Scientist: The target is an AsnC-family transcriptional regulator from Ignicoccus, possibly a single domain of it: MARVYLLIKTESGMEEKVYQALKGLDYVSRVDIVTGPYDVIAIFEADSLSKIEDYILNKVRKSEGIRETTTLIALTA

The starting nanobody, numbered sequentially along its chain: QVQLQESGGGLVQAGGSLRLSCAASGNDFSIIAFGWYRQAPGKEREFVAAIYVDGDTDYADSVKGRFTISRDNAKNTVYLQMNSLKPEDTAVYYCASRSGSYWGQGTQVTVSS

Backbone model:
Amino acid sequence: MARVYLLIKTESGMEEKVYQALKGLDYVSRVDIVTGPYDVIAIFEADSLSKIEDYILNKVRKSEGIRETTTLIALTA
Amino acid sequence: QVQLQESGGGLVQAGGSLRLSCAASGNDFSIIAFGWYRQAPGKEREFVAAIYVDGDTDYADSVKGRFTISRDNAKNTVYLQMNSLKPEDTAVYYCASRSGSYWGQGTQVTVSS
């Protein structure tokens, strides 16, 4: 099982829209709107890292309201 | 990679109850959000209910308080409990991933007056 933490900065006022969009995606086990230097965090889990990487590149980074993302790959998963 | 099969449809009198099941095959069930959708003859397919990986749920206004979506990750199954059924609930009901990537074949629900 691979796990990835995606840390997201959104456009102003877009936090809820981004949260709702990510919540429905495949491989997403958790999404939260958070405080601090990021606005949304999403946790992706799948049986391979390549599934998650392809999905992030093709679906997540094209979503409206995302300003930037930072990807953290879990080494303990 | 997920295959979905609905069951539990049938004919029921208005005011009755029915439980739909959606059996999933594949390894990804526990990390996919699922939904139930329905399509009546001559109408567009519409959202009914969704259940997310964290257990949160959403419902269409027309079914709130009457329908309950649930999931059993041990059995790889999503359920729709439909209570207080009305003739306007008559439709083919589809199980699908919330993303729209996987769809079942549908099960007919007919509510007679």
């Amino acid at each position: 099982m691979a796990r990835v933490y995606l840390l997201i900065k959104t456009e102003s006022g877009m936090e809820e829209k981004v949260y709702q969009a990510l919540k429905g995606l495949d491989y997403v086990s958790r999404v939260d709107i958070v405080t601090g230097p990021y606005d949304v965090i999403a946790i992706f889990e799948a049986d391979s890292l390549s599934k998650i990487e392809d999905y992030i590149l093709n679906k997540v980074r094209k979503s409206e309201g995302i300003r930037e993302t930072t990807t953290l790959i879990a080494l303990t998963a | 990679q997920v295959q979905l099969q609905e069951s539990g449809g049938g004919l029921v009198q208005a005011g009755g109850s029915l439980r739909l099941s959606c059996a999933a095959s594949g390894n990804d069930f526990s990390i996919i959000a699922f939904g139930w959708y329905r399509q009546a003859p001559g109408k567009e397919r519409e959202f009914v209910a969704a259940i997310y990986v964290d257990g949160d749920t959403d419902y269409a206004d027309s079914v709130k308080g009457r329908f309950t979506i649930s999931r059993d990750n041990a059995k790889n199954t999503v359920y729709l409990q439909m209570n207080s059924l009305k003739p306007e609930d008559t439709a083919v009901y589809y199980c699908a991933s919330r993303s729209g990537s996987y769809w079942g074949q549908g099960t007919q629900v007919t509510v007679s007056s």

All structures and binding outcomes here are computed, not measured.

Does S99T in the binder's CDR3 reduce binding?

Colleague: Yes, it reduces predicted binding. Serine hydrogen-bonds to target D26 and, backbone to backbone, to target G24. Threonine keeps a hydroxyl but adds a methyl that may crowd this loop, though no reliable pose emerges to check.

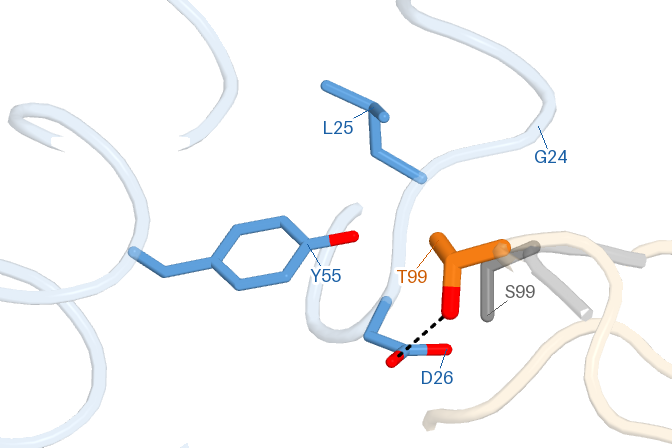
S99T near target G24, L25, D26 and Y55, with the old side chain gray, the new one orange and target residues blue. The close-ups each come from a single predicted structure, whose polar contacts are dashed; the discussion ignores those that don't recur across predictions.

Scientist: Would R98G, next door, help or hurt?

Colleague: Hurt, by prediction. Arginine rests against target G24. Glycine probably gives up that packing and loosens CDR3, but its placement is uncertain.

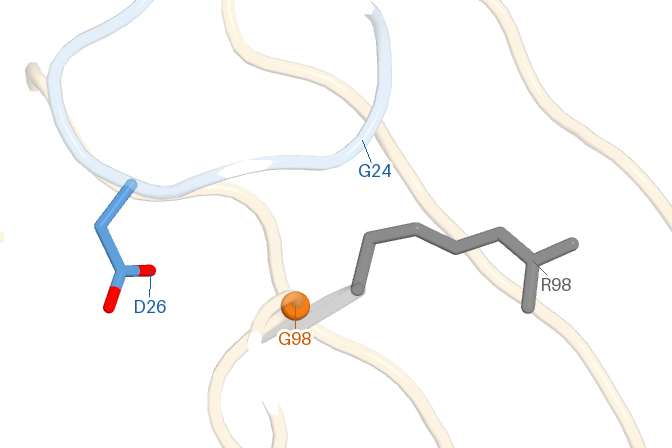
R98G with target G24 and D26.

Scientist: Does the S99R candidate gain or lose affinity?

Colleague: It loses predicted affinity. Arginine could in principle pair with target D26, but the model finds no dependable arrangement. Serine's short hydrogen bond may be hard to reproduce with a long side chain.

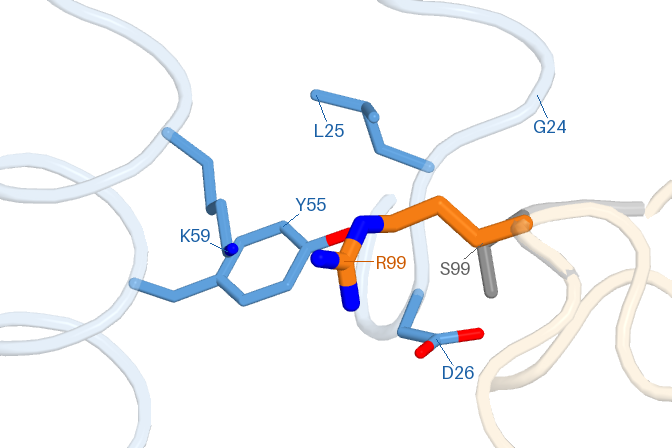
S99R with target G24, L25, D26, Y55 and K59.

Scientist: True or false: I31K in CDR1 changes binding very little.

Colleague: False; predicted binding improves, and this becomes the template. Lysine keeps isoleucine's backbone hydrogen bond and packing with target Y27, while losing contact with target A46. That doesn't explain the gain, although a positive charge may suit the nearby target acids E45 and D47.

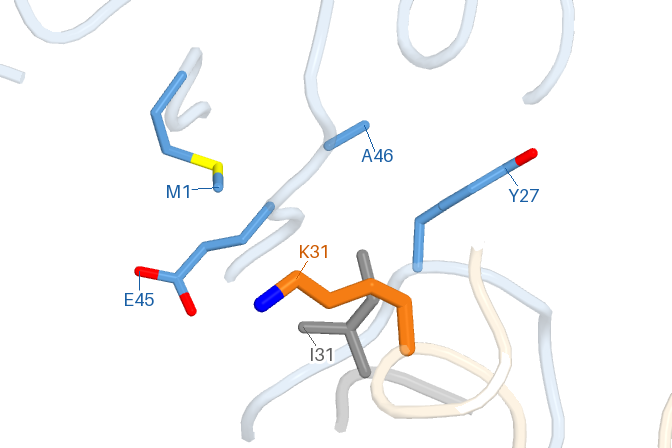
I31K with target M1, Y27, E45 and A46.

Scientist: Would Y52R in CDR2 bind any differently from the template?

Colleague: Yes, much more weakly in the prediction. Tyrosine lies against target K23 and G24. Arginine yields no trustworthy pose; plausibly it loses the ring's packing and brings a positive charge too near that lysine.

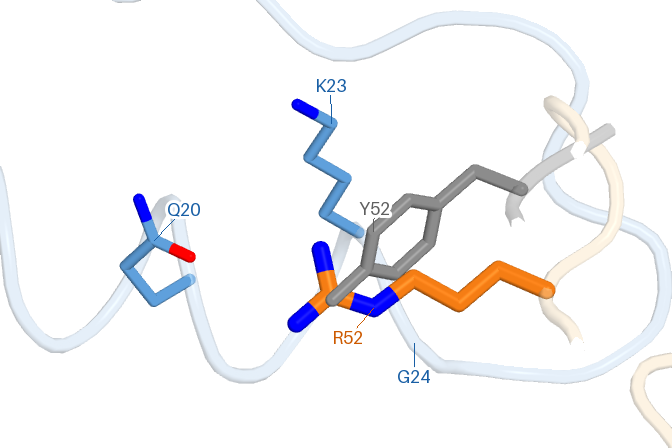
Y52R with target Q20, K23 and G24.

Scientist: Does Y52Q reduce binding?

Colleague: Yes, predicted binding falls sharply, again without a reliable pose. Glutamine is neutral, so repulsion cannot explain both results. Losing the aromatic ring over target K23 and G24 is the likelier common cause.

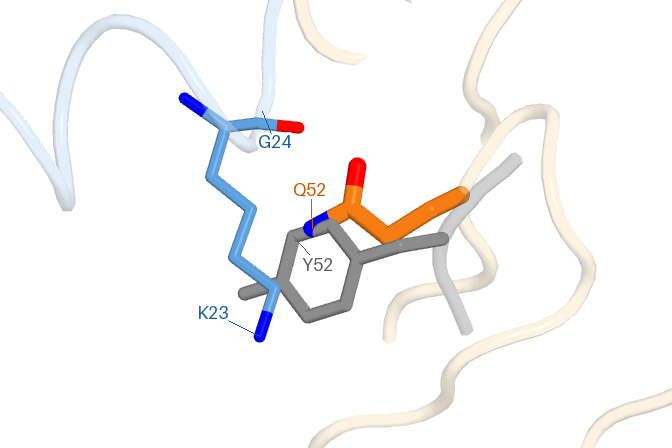
Y52Q with target K23 and G24.

Scientist: Would D54Q, also in CDR2, help or hurt?

Colleague: Help, greatly, by prediction. Aspartate only grazes target S29. Glutamine packs against target R30 and hydrogen-bonds to the backbone of target V31. Its extra reach and amide, which can donate hydrogen bonds, seem well suited to this strand. The template now carries I31K/D54Q.

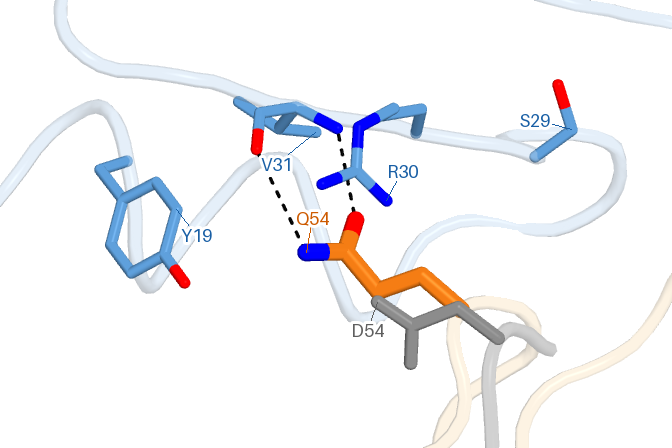
D54Q with target Y19, S29, R30 and V31.

Scientist: Does S97L in CDR3 gain or lose affinity?

Colleague: It loses a great deal of predicted affinity. Both residues merely brush target D26. Elsewhere, binder D28 trades its hydrogen bond with target Y27 for one to the backbone of target D47, binder K31 forms a salt bridge with target E45, and binder V53 meets target V28. These contacts don't explain the drop; leucine's bulk may disturb the binder's loops.

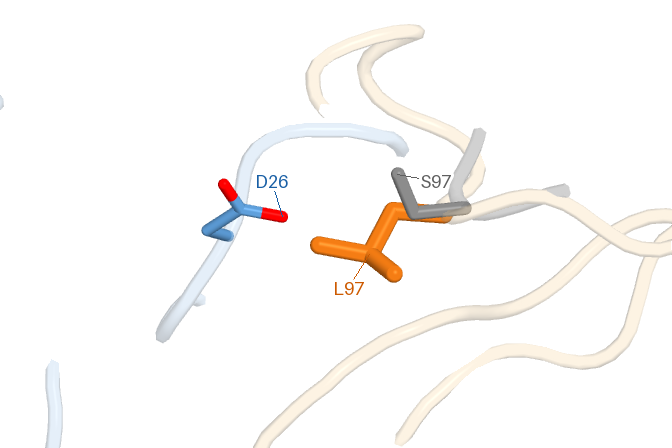
S97L with target D26.

Scientist: True or false: K31G changes binding very little.

Colleague: False; predicted binding deteriorates badly. In this template, lysine packs against target M1, Y27 and E45. Glycine retains only the backbone hydrogen bond to Y27, suggesting that this position also needs a substantial side chain.

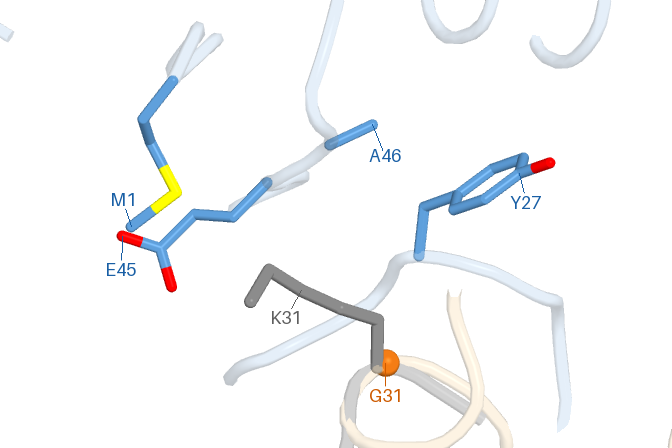
K31G with target M1, Y27, E45 and A46.

Scientist: With D54Q in place, would Y52R bind any differently from the template?

Colleague: Yes, far more weakly according to the model, with no settled pose. The added contacts from binder Q54 apparently cannot replace tyrosine's packing against target K23 and G24.

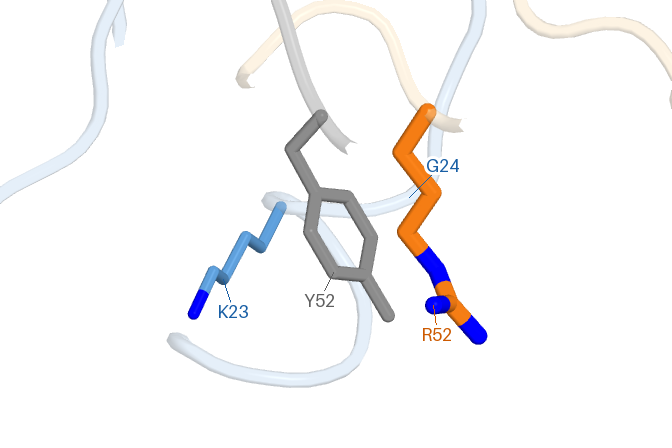
Y52R with target K23 and G24.

Scientist: Does S99D reduce binding?

Colleague: Yes, it lowers predicted binding. Aspartate hydrogen-bonds to target Y55 and forms a salt bridge with target K59, but loses serine's bonds to target G24 and D26 and sits near D26's negative charge. Binder D58 also pairs with target K23, and binder V53 shifts from target S29 to V28. The new contacts seem not to cover the cost.

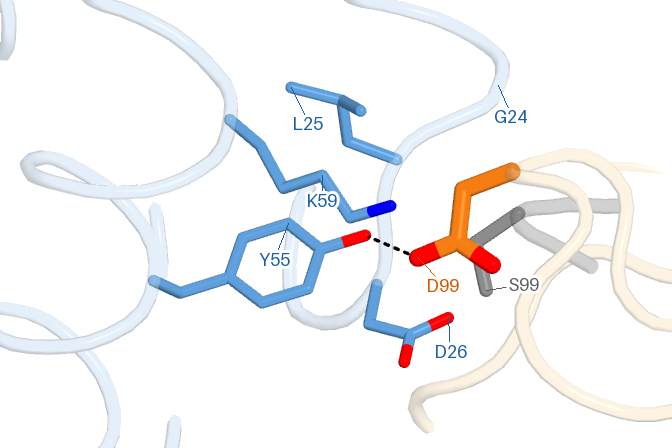
S99D with target G24, L25, D26, Y55 and K59.

Scientist: Would A33Q in CDR1 help or hurt?

Colleague: Help, the model predicts. Glutamine keeps alanine's packing against target G24 and adds hydrogen bonds to the backbone of target L25 and V28. Satisfying those backbone groups probably outweighs binder Y52 losing contact with G24. A33Q joins the template.

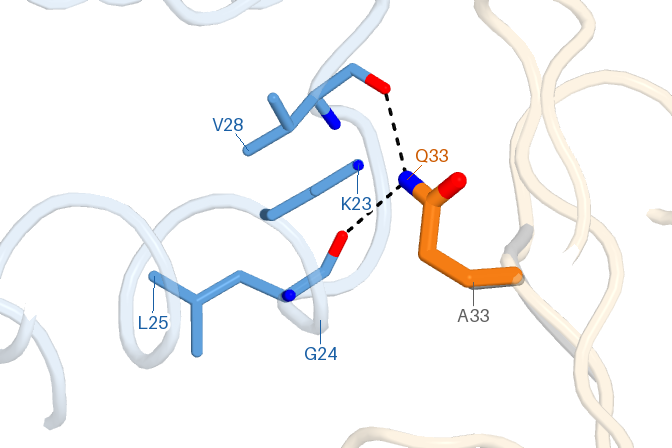
A33Q with target K23, G24, L25 and V28.

Scientist: Does S101P in CDR3 gain or lose affinity?

Colleague: It loses predicted affinity. Serine only skims target D26 and K59 in this template, and proline makes no lasting contact. Binder Q54 gains packing with target K23 and binder S99 bonds to target Y55, while binder K31 leaves target M1. The cause is unclear, though proline's rigid backbone may reshape CDR3.

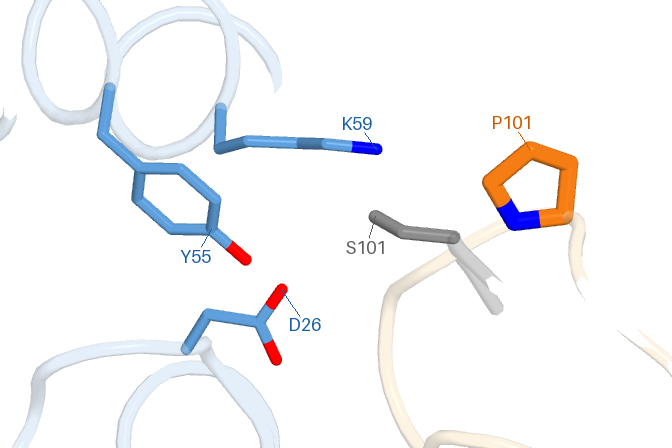
S101P with target D26, Y55 and K59.

Scientist: True or false: Q54H changes binding very little.

Colleague: False; predicted binding worsens greatly. Glutamine's packing against target R30 and bond to the target V31 backbone give way to glancing contact with S29 and R30. Binder D56 also loses its salt bridge to target K23. Like aspartate, histidine seems unable to place a hydrogen-bonding group where glutamine does.

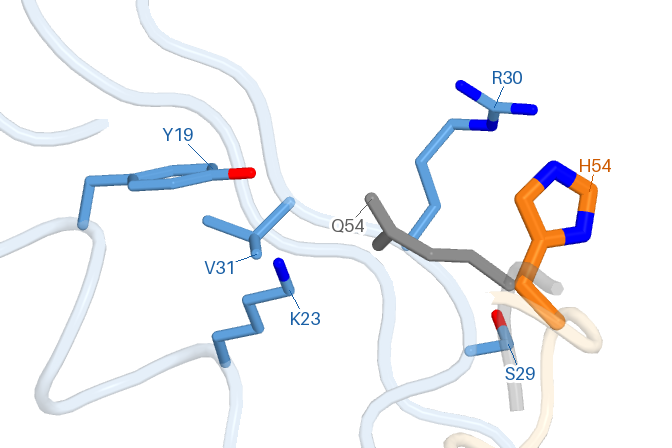
Q54H with target Y19, K23, S29, R30 and V31.

Scientist: Would V53R in CDR2 bind any differently from the template?

Colleague: Yes, more weakly in the model. Arginine keeps valine's packing against target S29 and adds hydrogen bonds to the backbone of target Y27 and E45, while binder K31 gains a salt bridge with target D47. The contacts don't account for the loss; confining a long, charged side chain may be costly.

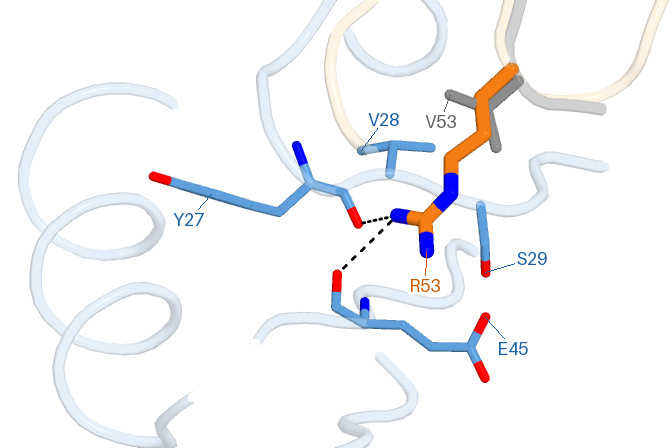
V53R with target Y27, V28, S29 and E45.

Scientist: With A33Q in place, does S99D reduce binding?

Colleague: Yes, predicted binding drops. This time aspartate keeps the backbone bond to target G24, packs against target L25 and bonds to target Y55, while binder I32 loses contact with target D26. Both aspartate candidates replace serine's hydrogen bond to D26 with a like charge, which probably matters more than the G24 bond.

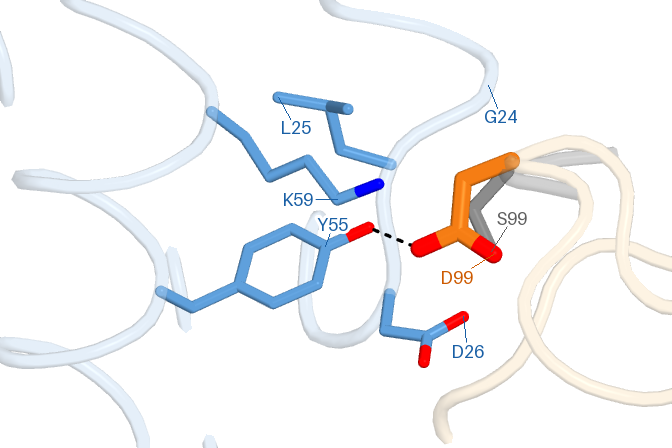
S99D with target G24, L25, D26, Y55 and K59.

Scientist: Which design is best overall?

Colleague: I31K/A33Q/D54Q, with a confidently modelled interface and far better predicted binding than the start: QVQLQESGGGLVQAGGSLRLSCAASGNDFSKIQFGWYRQAPGKEREFVAAIYVQGDTDYADSVKGRFTISRDNAKNTVYLQMNSLKPEDTAVYYCASRSGSYWGQGTQVTVSS

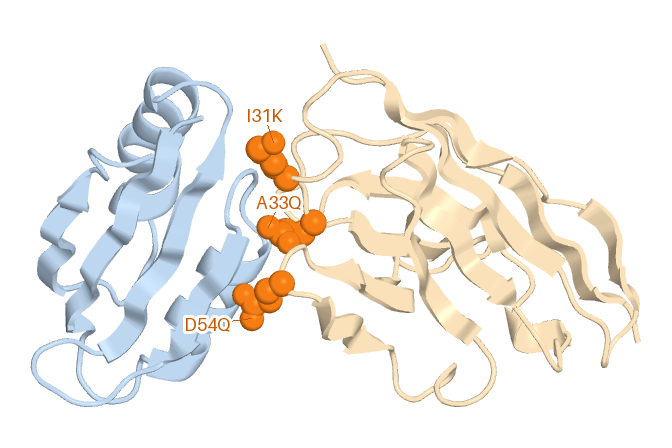
The final complex, with the target pale blue, the binder pale orange and side chains that differ from the start as orange spheres.

Scientist: What does this target want from a binder?

Colleague: The predictions favor following the target from K23 to V31 and satisfying its exposed backbone. Glutamines do this at binder position 33, reaching target L25 and V28, and at 54, reaching target V31. Lysine is preferred at binder 31, against target Y27; tyrosine at 52, against target K23; compact valine at 53, against target S29; arginine at 98, against target G24; and serine at 99, bonding to target D26. Binder D28 and D56 form salt bridges with target K51 and K23 respectively, though neither is varied.

The predictions disfavor glycine at binder 31 or 98, losing the ring at 52, arginine at 53, aspartate or histidine at 54, leucine at 97, proline at 101, and added bulk or charge at 99. Extra hydrogen bonds and salt bridges alone do not guarantee better predicted binding.